Biochemist: The target is an amidohydrolase from Mycobacteriaceae, possibly just one domain of it: MTVGIGLAGVHVLRGRDEGDSFQQGYELGRRVVHLVEDGTSPQTACETMVWADQIGRGARYSRAEVQARTAGCLEAVSDVTER

The starting minibinder is: MKIYRITLTHKETGESITIVAENVNPKGFALASEAFREADKNNAEPTKEDRERMRNLIKDAFAGLPDGLYDEIKSLLEKGYTARLEVIDEAAAQ

The predicted pose of the binder on its target:
């Protein structure tokens, strides 16, 4: 394990930082606003897109990560539709 | 009345199959389309569980189609085809 080289790997890991799960979900939420405007419930749209994002990244999000990403997505939808 | 063209393209060979249908659920398809686009962005392999959920999204989009046509679309998706939906006008639909 090349821990010292991990500084370059840290840049890659920032894309996977669990502390950013809410923010990454928020970014997904901006993409689902049109689905919600077309009548899809926010919960359904966000849950589906978080699941799809997991597949596209080749990852398996923990239950906590899914919940955080879904919450971020719902917040983004709320921010656009309630304002 | 909207008529839809469903184009299924095999992601490995590029072969395309086109199906024309009327009873597509456009909200269900829009959700499925966004989800499949996101899921396919890095050509990652779906798991068995992911494929089951993809099938449920397809069911929501296409449940109004005759059973034989629905089954054909499902089979093509399982064989590595990707689906795209176009709204086509009566003048362009033929």
């Amino acid at each position: 394990m090349t821990v010292g080289i991990g500084l370059a790997g840290v840049h890659v890991l920032r894309g996977r930082d669990e502390g950013d799960s809410f923010q990454q979900g928020y970014e997904l939420g901006r993409r689902v606003v049109h689905l919600v405007e077309d009548g899809t419930s926010p919960q359904t749209a966000c849950e589906t897109m978080v699941w799809a994002d997991q597949i596209g990244r080749g990852a398996r999000y923990s239950r906590a990560e899914v919940q955080a990403r879904t919450a971020g997505c719902l917040e983004a939808v709320s921010d656009v539709t309630e304002r | 009345m909207k008529i839809y063209r469903i184009t299924l393209t095999h992601k490995e060979t590029g072969e395309s199959i086109t199906i024309v249908a009327e009873n597509v659920n456009p909200k269900g398809f829009a959700l499925a389309s966004e989800a499949f686009r996101e899921a396919d962005k890095n050509n990652a392999e779906p798991t068995k569980e992911d494929r089951e959920r993809m099938r449920n999204l397809i069911k929501d989009a296409f449940a109004g189609l005759p059973d034989g046509l629905y089954d054909e679309i499902k089979s093509l998706l399982e064989k590595g085809y990707t689906a795209r939906l176009e709204v086509i006008d009566e003048a362009a639909a033929q």

Structural biologist: All structures and outcomes here come from computation, and none reflects a measured affinity.

Biochemist: What does Pro46→Leu/Asp67→Glu do to the binder?

Structural biologist: Neither loop residue Pro46 nor Asp67, in helix 3, has a steady target contact. The predicted effect is positive, making this the running best. Leu46 now packs on target Ile55, and binder Asn42 rests against target Gly56, while Glu67 makes no contact. The added hydrophobic packing probably contributes, though the mutations aren't separated.

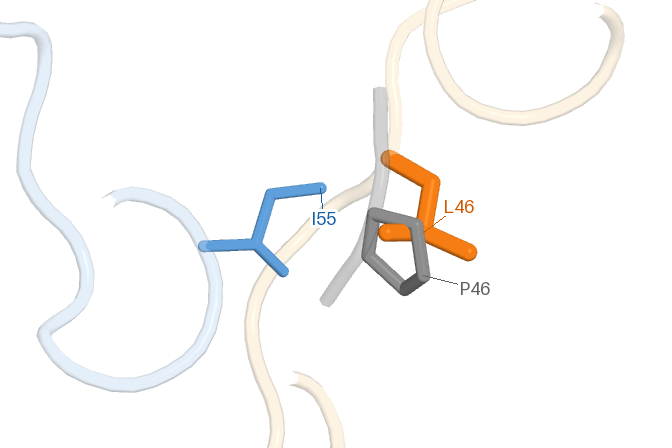
Pro46→Leu beside target Ile55, with the old side chain gray, the new one orange and target residues blue. Only one of the repeated predictions is pictured each time, with dashes for its possible hydrogen bonds; the text counts only contacts that most of the models share.

Biochemist: And Glu45→Thr/Asp50→Thr on top of that?

Structural biologist: Loop residue Glu45 grazes target Arg60. Asp50, in helix 2, hydrogen-bonds to target Trp51, packs on Ile55 and forms a salt bridge with Arg60. The pair is expected to hurt badly and is dropped. Thr45 has no steady contact, Thr50 keeps only packing on Trp51 and Ile55, and binder Leu46 and Asn42 lose their packing. Removing Asp50's carboxylate is a plausible cause.

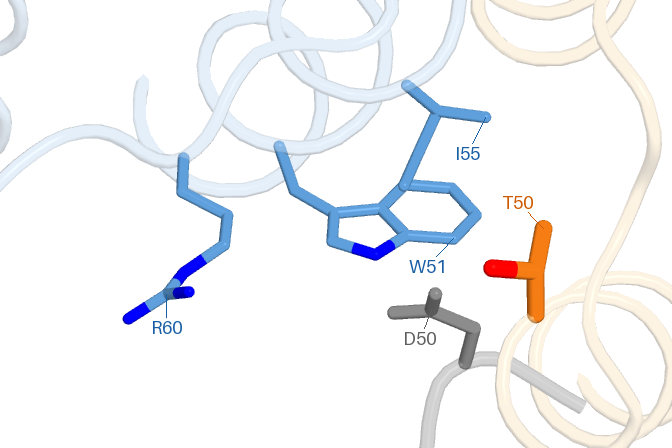
Asp50→Thr with target Trp51, Ile55 and Arg60.

Biochemist: What about Val20→Asp/Ala30→Lys/Gly68→Glu?

Structural biologist: Val20 in strand 2 and Gly68 in helix 3 lack steady contacts, while Ala30 in helix 1 just brushes target Leu35. This variant is predicted to improve binding and becomes the running best. Lys30 reaches target His34 and forms a salt bridge with Asp38, although binder Glu34 loses its hydrogen bond to His34. As Asp20 and Glu68 make no contact, the new charge pair is the likeliest contributor.

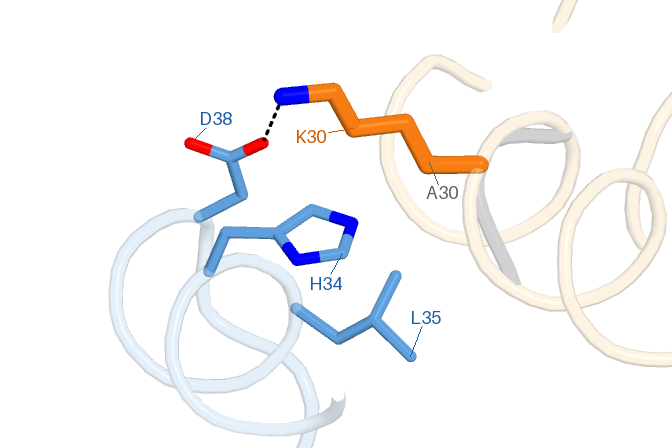
Ala30→Lys with target His34, Leu35 and Asp38.

Biochemist: How does Glu38→Tyr/Ala39→Leu/Asp50→Gln fare?

Structural biologist: In helix 1, Glu38 forms a salt bridge with target Arg31 and lies against Met49, Ala52 and the like-charged Asp53. Ala39 sits on target Ala52 and Ile55, and Asp50 holds Trp51 and Ile55. The predicted effect is strongly negative, so the running best stays. No reliable pose emerges. Lost carboxylates or crowding at position 39 could each be responsible.

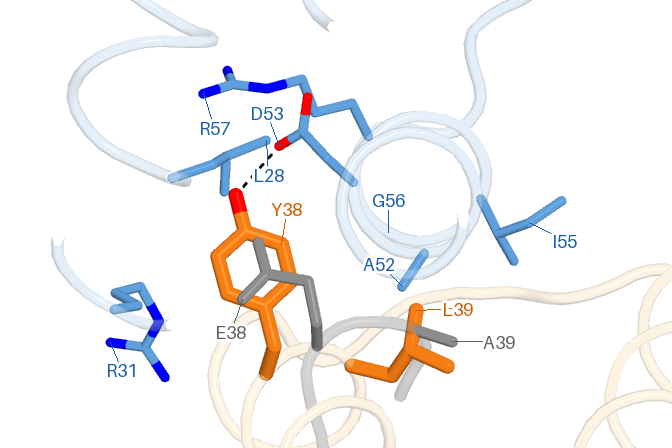
Glu38→Tyr/Ala39→Leu with target Arg31, Ala52, Asp53 and Ile55.

Biochemist: What happens with Asp40→Phe?

Structural biologist: Asp40, in helix 1, has no lasting contact with the target. The mutation is expected to help and joins the running best. Phe40 makes no contact either, while binder Asn42 trades packing on target Gly56 for a hydrogen bond to its backbone. The effect may be indirect, through the binder's own conformation, but the contacts don't settle it.

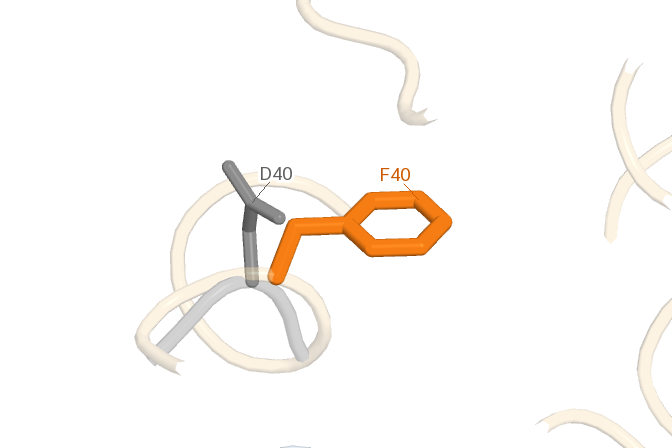
Asp40→Phe, with no target residue close enough to draw.

Biochemist: And Asp50→Leu by itself?

Structural biologist: Asp50 has its hydrogen bond to target Trp51 and its packing on Ile55. Leucine is predicted to impair binding severely and isn't kept. It touches both residues but cannot accept the hydrogen bond, and binder Leu46 and Met54 lose their contacts with Ile55 and Trp51, respectively. Despite its hydrophobic surroundings, the aspartate seems to hold this patch in register.

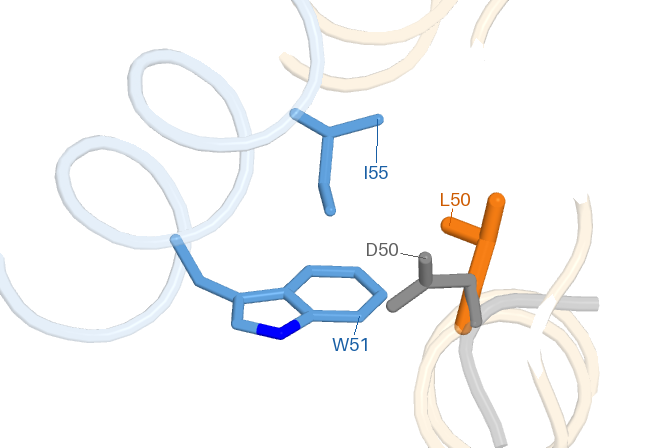
Asp50→Leu with target Trp51 and Ile55.

Biochemist: What comes of Ala39→Phe/Met54→Gln?

Structural biologist: Ala39 lies against target Ala52 and Ile55, and Met54, in helix 2, against Trp51. The predicted effect is heavily negative, and both are discarded. Phe39 adds a contact with Trp51, Gln54 still touches it, and binder Glu34 and Asn42 gain hydrogen bonds, while Glu38 leaves target Asp53. Those gains don't explain the result. The ring may be too bulky, or glutamine too polar against the indole.

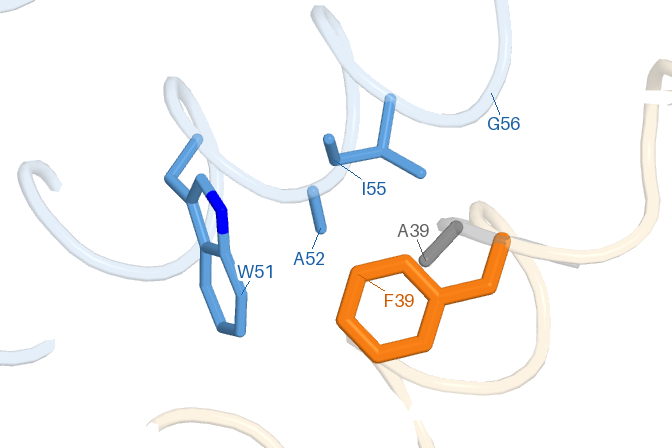
Ala39→Phe with target Trp51, Ala52, Ile55 and Gly56.

Biochemist: How about Lys41→Gln/Asp50→Val?

Structural biologist: Loop residue Lys41 sits near the like-charged target Arg31, and Asp50 contacts Trp51 and Ile55. Together the mutations are expected to hurt greatly, so the running best stands. Gln41 only skims target Gly56, and Val50 retains just Ile55. Binder Ala39 gains packing on target Trp51 and Arg53 a hydrogen bond to Thr48, but Leu46 and Met54 disengage. The resemblance to Asp50→Leu points toward position 50.

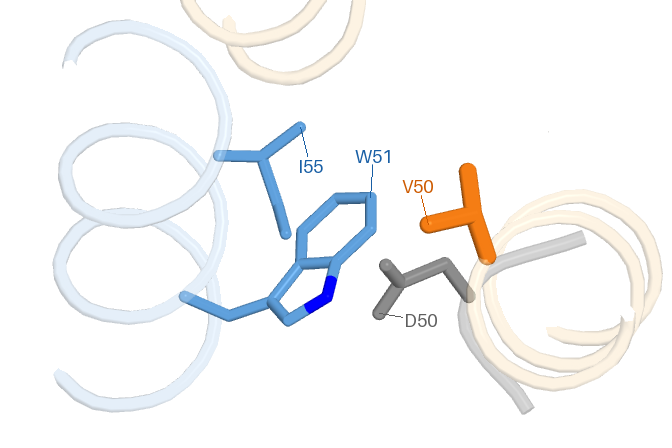
Asp50→Val with target Trp51 and Ile55.

Biochemist: What does Arg53→His do?

Structural biologist: Binder Arg53, in helix 2, packs on target Trp51. Histidine is predicted to impair binding and is left out. It keeps the packing and even adds a hydrogen bond to Trp51, so the contacts offer no explanation. Arginine's long, positively charged side chain may suit the aromatic face better.

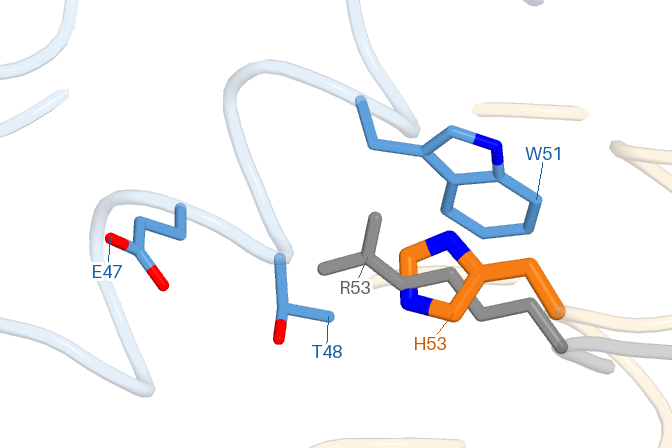
Arg53→His with target Glu47, Thr48 and Trp51.

Biochemist: And Lys30→Ala/Ser33→Leu/Arg53→Glu?

Structural biologist: Lys30 now packs on target Leu35 and pairs with Asp38, Ser33 in helix 1 has no steady contact, and Arg53 leans on target Trp51. The predicted effect is sharply negative, and none is retained. Ala30 hardly reaches Leu35, Leu33 makes no contact, and Glu53 stays on Trp51. Binder Leu31 gains target Leu35 and Ala45. The lost salt bridge and the charge reversal at position 53 are both suspects.

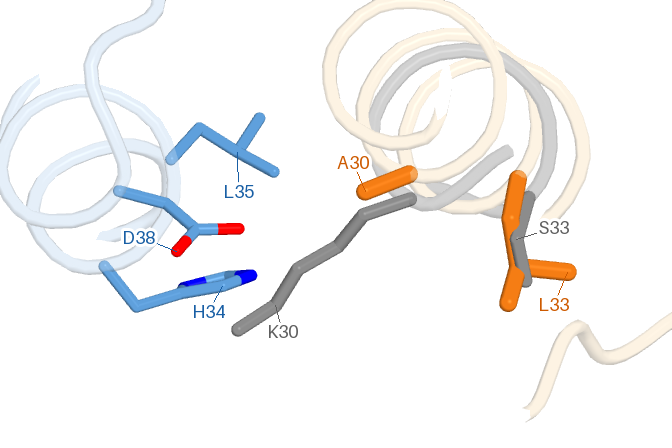
Lys30→Ala/Ser33→Leu with target His34, Leu35 and Asp38.

Biochemist: What about Leu57→Asn?

Structural biologist: Leu57, in helix 2, packs against target Thr48 and Trp51. Asparagine is expected to hurt a great deal, so leucine stays. Asn57 scarcely reaches either residue, though binder Lys27 gains a hydrogen bond to the backbone of target Asp38. A polar amide probably cannot replace leucine's hydrophobic fit.

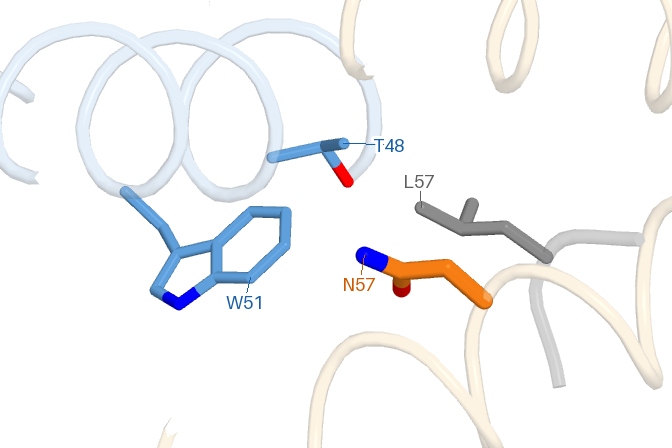
Leu57→Asn with target Thr48 and Trp51.

Biochemist: How does Glu34→Phe turn out?

Structural biologist: Binder Glu34, in helix 1, lies across target His34, Leu35 and Met49. The mutation is predicted to impair binding substantially and is set aside. Phe34 keeps His34 and Met49 and reaches Arg31 and Val32, but loses Leu35. Glutamate's flexibility and negative charge may suit this area, near target His34 and Arg31, better than a ring does.

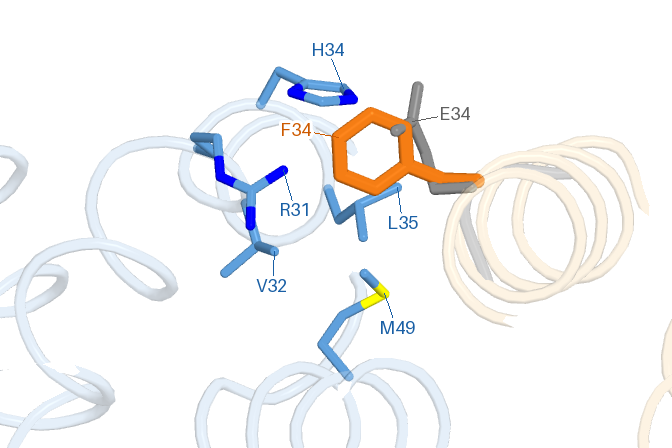
Glu34→Phe with target Arg31, Val32, His34, Leu35 and Met49.

Biochemist: And Asp50→Ile/Arg53→Met?

Structural biologist: Both original residues engage target Trp51, Asp50 by a hydrogen bond and Arg53 by packing, and Asp50 also touches Ile55. The predicted effect is strongly negative, leaving the running best unchanged. The model cannot place this binder with confidence. That fits a need for charged side chains around Trp51, without showing which loss matters more.

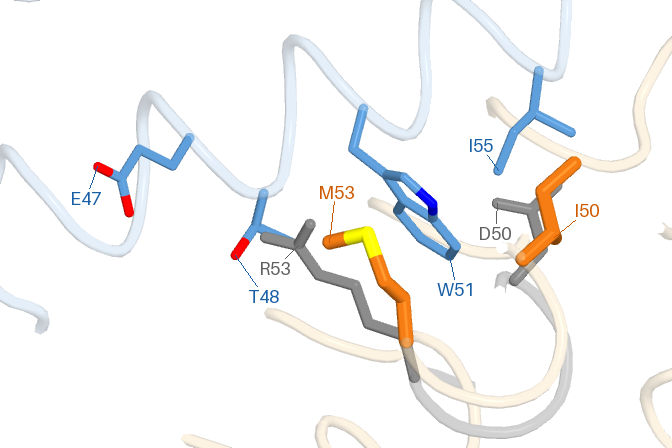
Asp50→Ile/Arg53→Met with target Glu47, Thr48, Trp51 and Ile55.

Biochemist: What happens with Leu57→Phe?

Structural biologist: Leu57 again starts against target Thr48 and Trp51. Phenylalanine is expected to hurt severely and isn't adopted. It touches the same residues, so lost contacts aren't the reason. Taken with asparagine, this suggests that the site needs leucine's size and shape as well as its hydrophobicity.

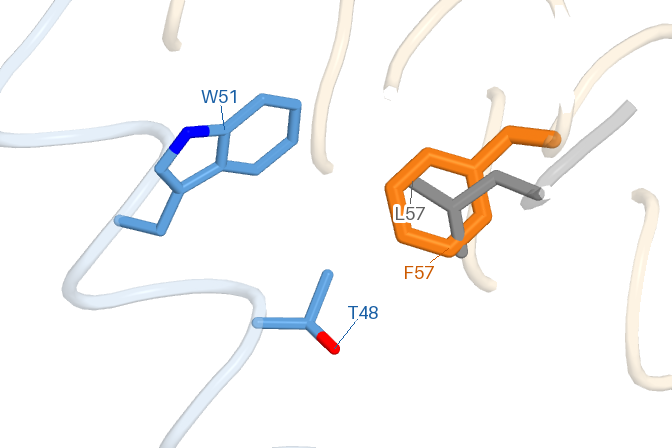
Leu57→Phe with target Thr48 and Trp51.

Biochemist: What about Glu34→Val?

Structural biologist: Glu34 spans target His34, Leu35 and Met49. Valine is predicted to impair binding greatly, so glutamate remains. Val34 keeps Leu35 and Met49 but misses His34. Binder Phe36 gains target Trp51, while Glu38 loses contact with target Asp53. With both a large and a small hydrophobic residue faring poorly, glutamate's charge and reach probably matter.

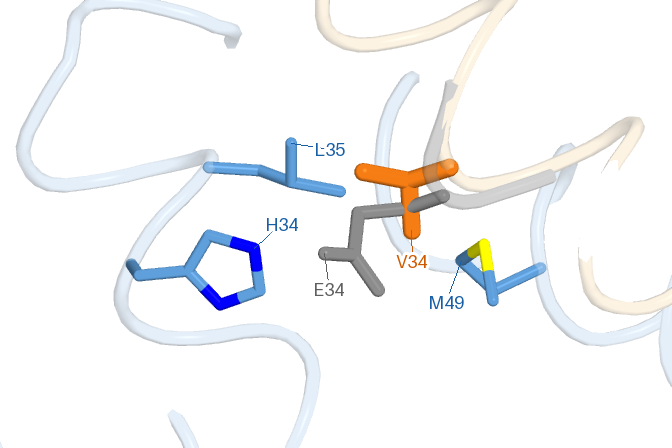
Glu34→Val with target His34, Leu35 and Met49.

Biochemist: And Leu31→Tyr/Glu38→Lys/Leu57→Lys?

Structural biologist: Leu31, in helix 1, and Leu57 both pack on target Thr48, with Leu57 also on Trp51, and Glu38 pairs with target Arg31. The predicted effect is very negative, and the variant is dropped. There is no dependable pose to inspect. Lys38 could repel Arg31, Lys57 would put charge into a hydrophobic contact, and Tyr31 may crowd Thr48.

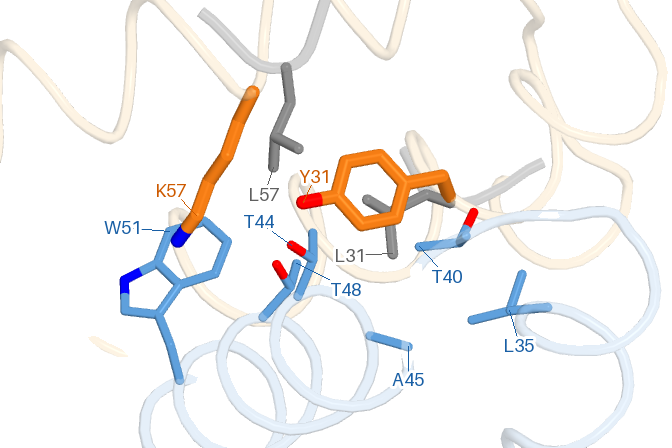
Leu31→Tyr/Leu57→Lys laid onto the earlier design's pose, with target Leu35, Thr48 and Trp51.

Biochemist: Which design comes out best overall?

Structural biologist: The one carrying Val20→Asp/Ala30→Lys/Asp40→Phe/Pro46→Leu/Asp67→Glu/Gly68→Glu. It has a confidently modelled interface and is predicted to improve binding greatly over the start.

Its sequence is: MKIYRITLTHKETGESITIDAENVNPKGFKLASEAFREAFKNNAELTKEDRERMRNLIKDAFAGLPEELYDEIKSLLEKGYTARLEVIDEAAAQ

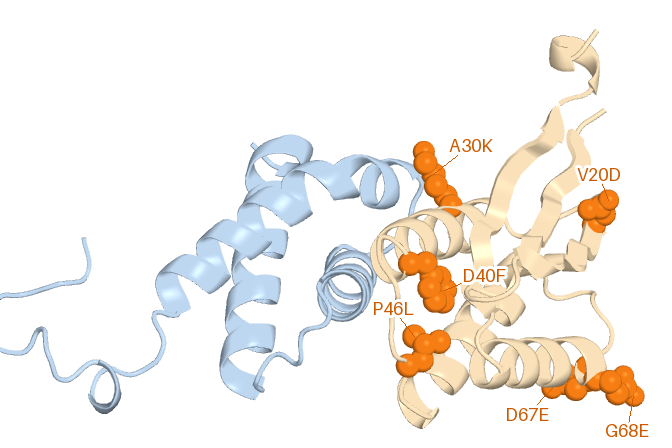
The whole final complex, with the target pale blue, the binder pale orange and side chains that differ from the start as orange spheres.

Biochemist: So what does this target want from a binder?

Structural biologist: The predictions favor close packing along the target helix bearing Thr48, Trp51, Ala52 and Ile55, supported by well-placed charges. Single mutations give the firmest evidence for binder Asp50 hydrogen-bonding to Trp51, Arg53 lying against it, Leu57 fitting against Thr48 and Trp51, and Glu34 spanning target His34, Leu35 and Met49. Phe40 is also favored, without a steady target contact.

Combined mutations suggest, less firmly, keeping binder Lys30 opposite target Asp38, Glu38 opposite target Arg31, a small residue at 39, and nonpolar Leu31, Leu46 and Met54. The predictions argue against hydrophobic replacements for Glu34 or Asp50, histidine at 53, and a polar or aromatic residue at 57, even when the new side chain keeps or adds contacts.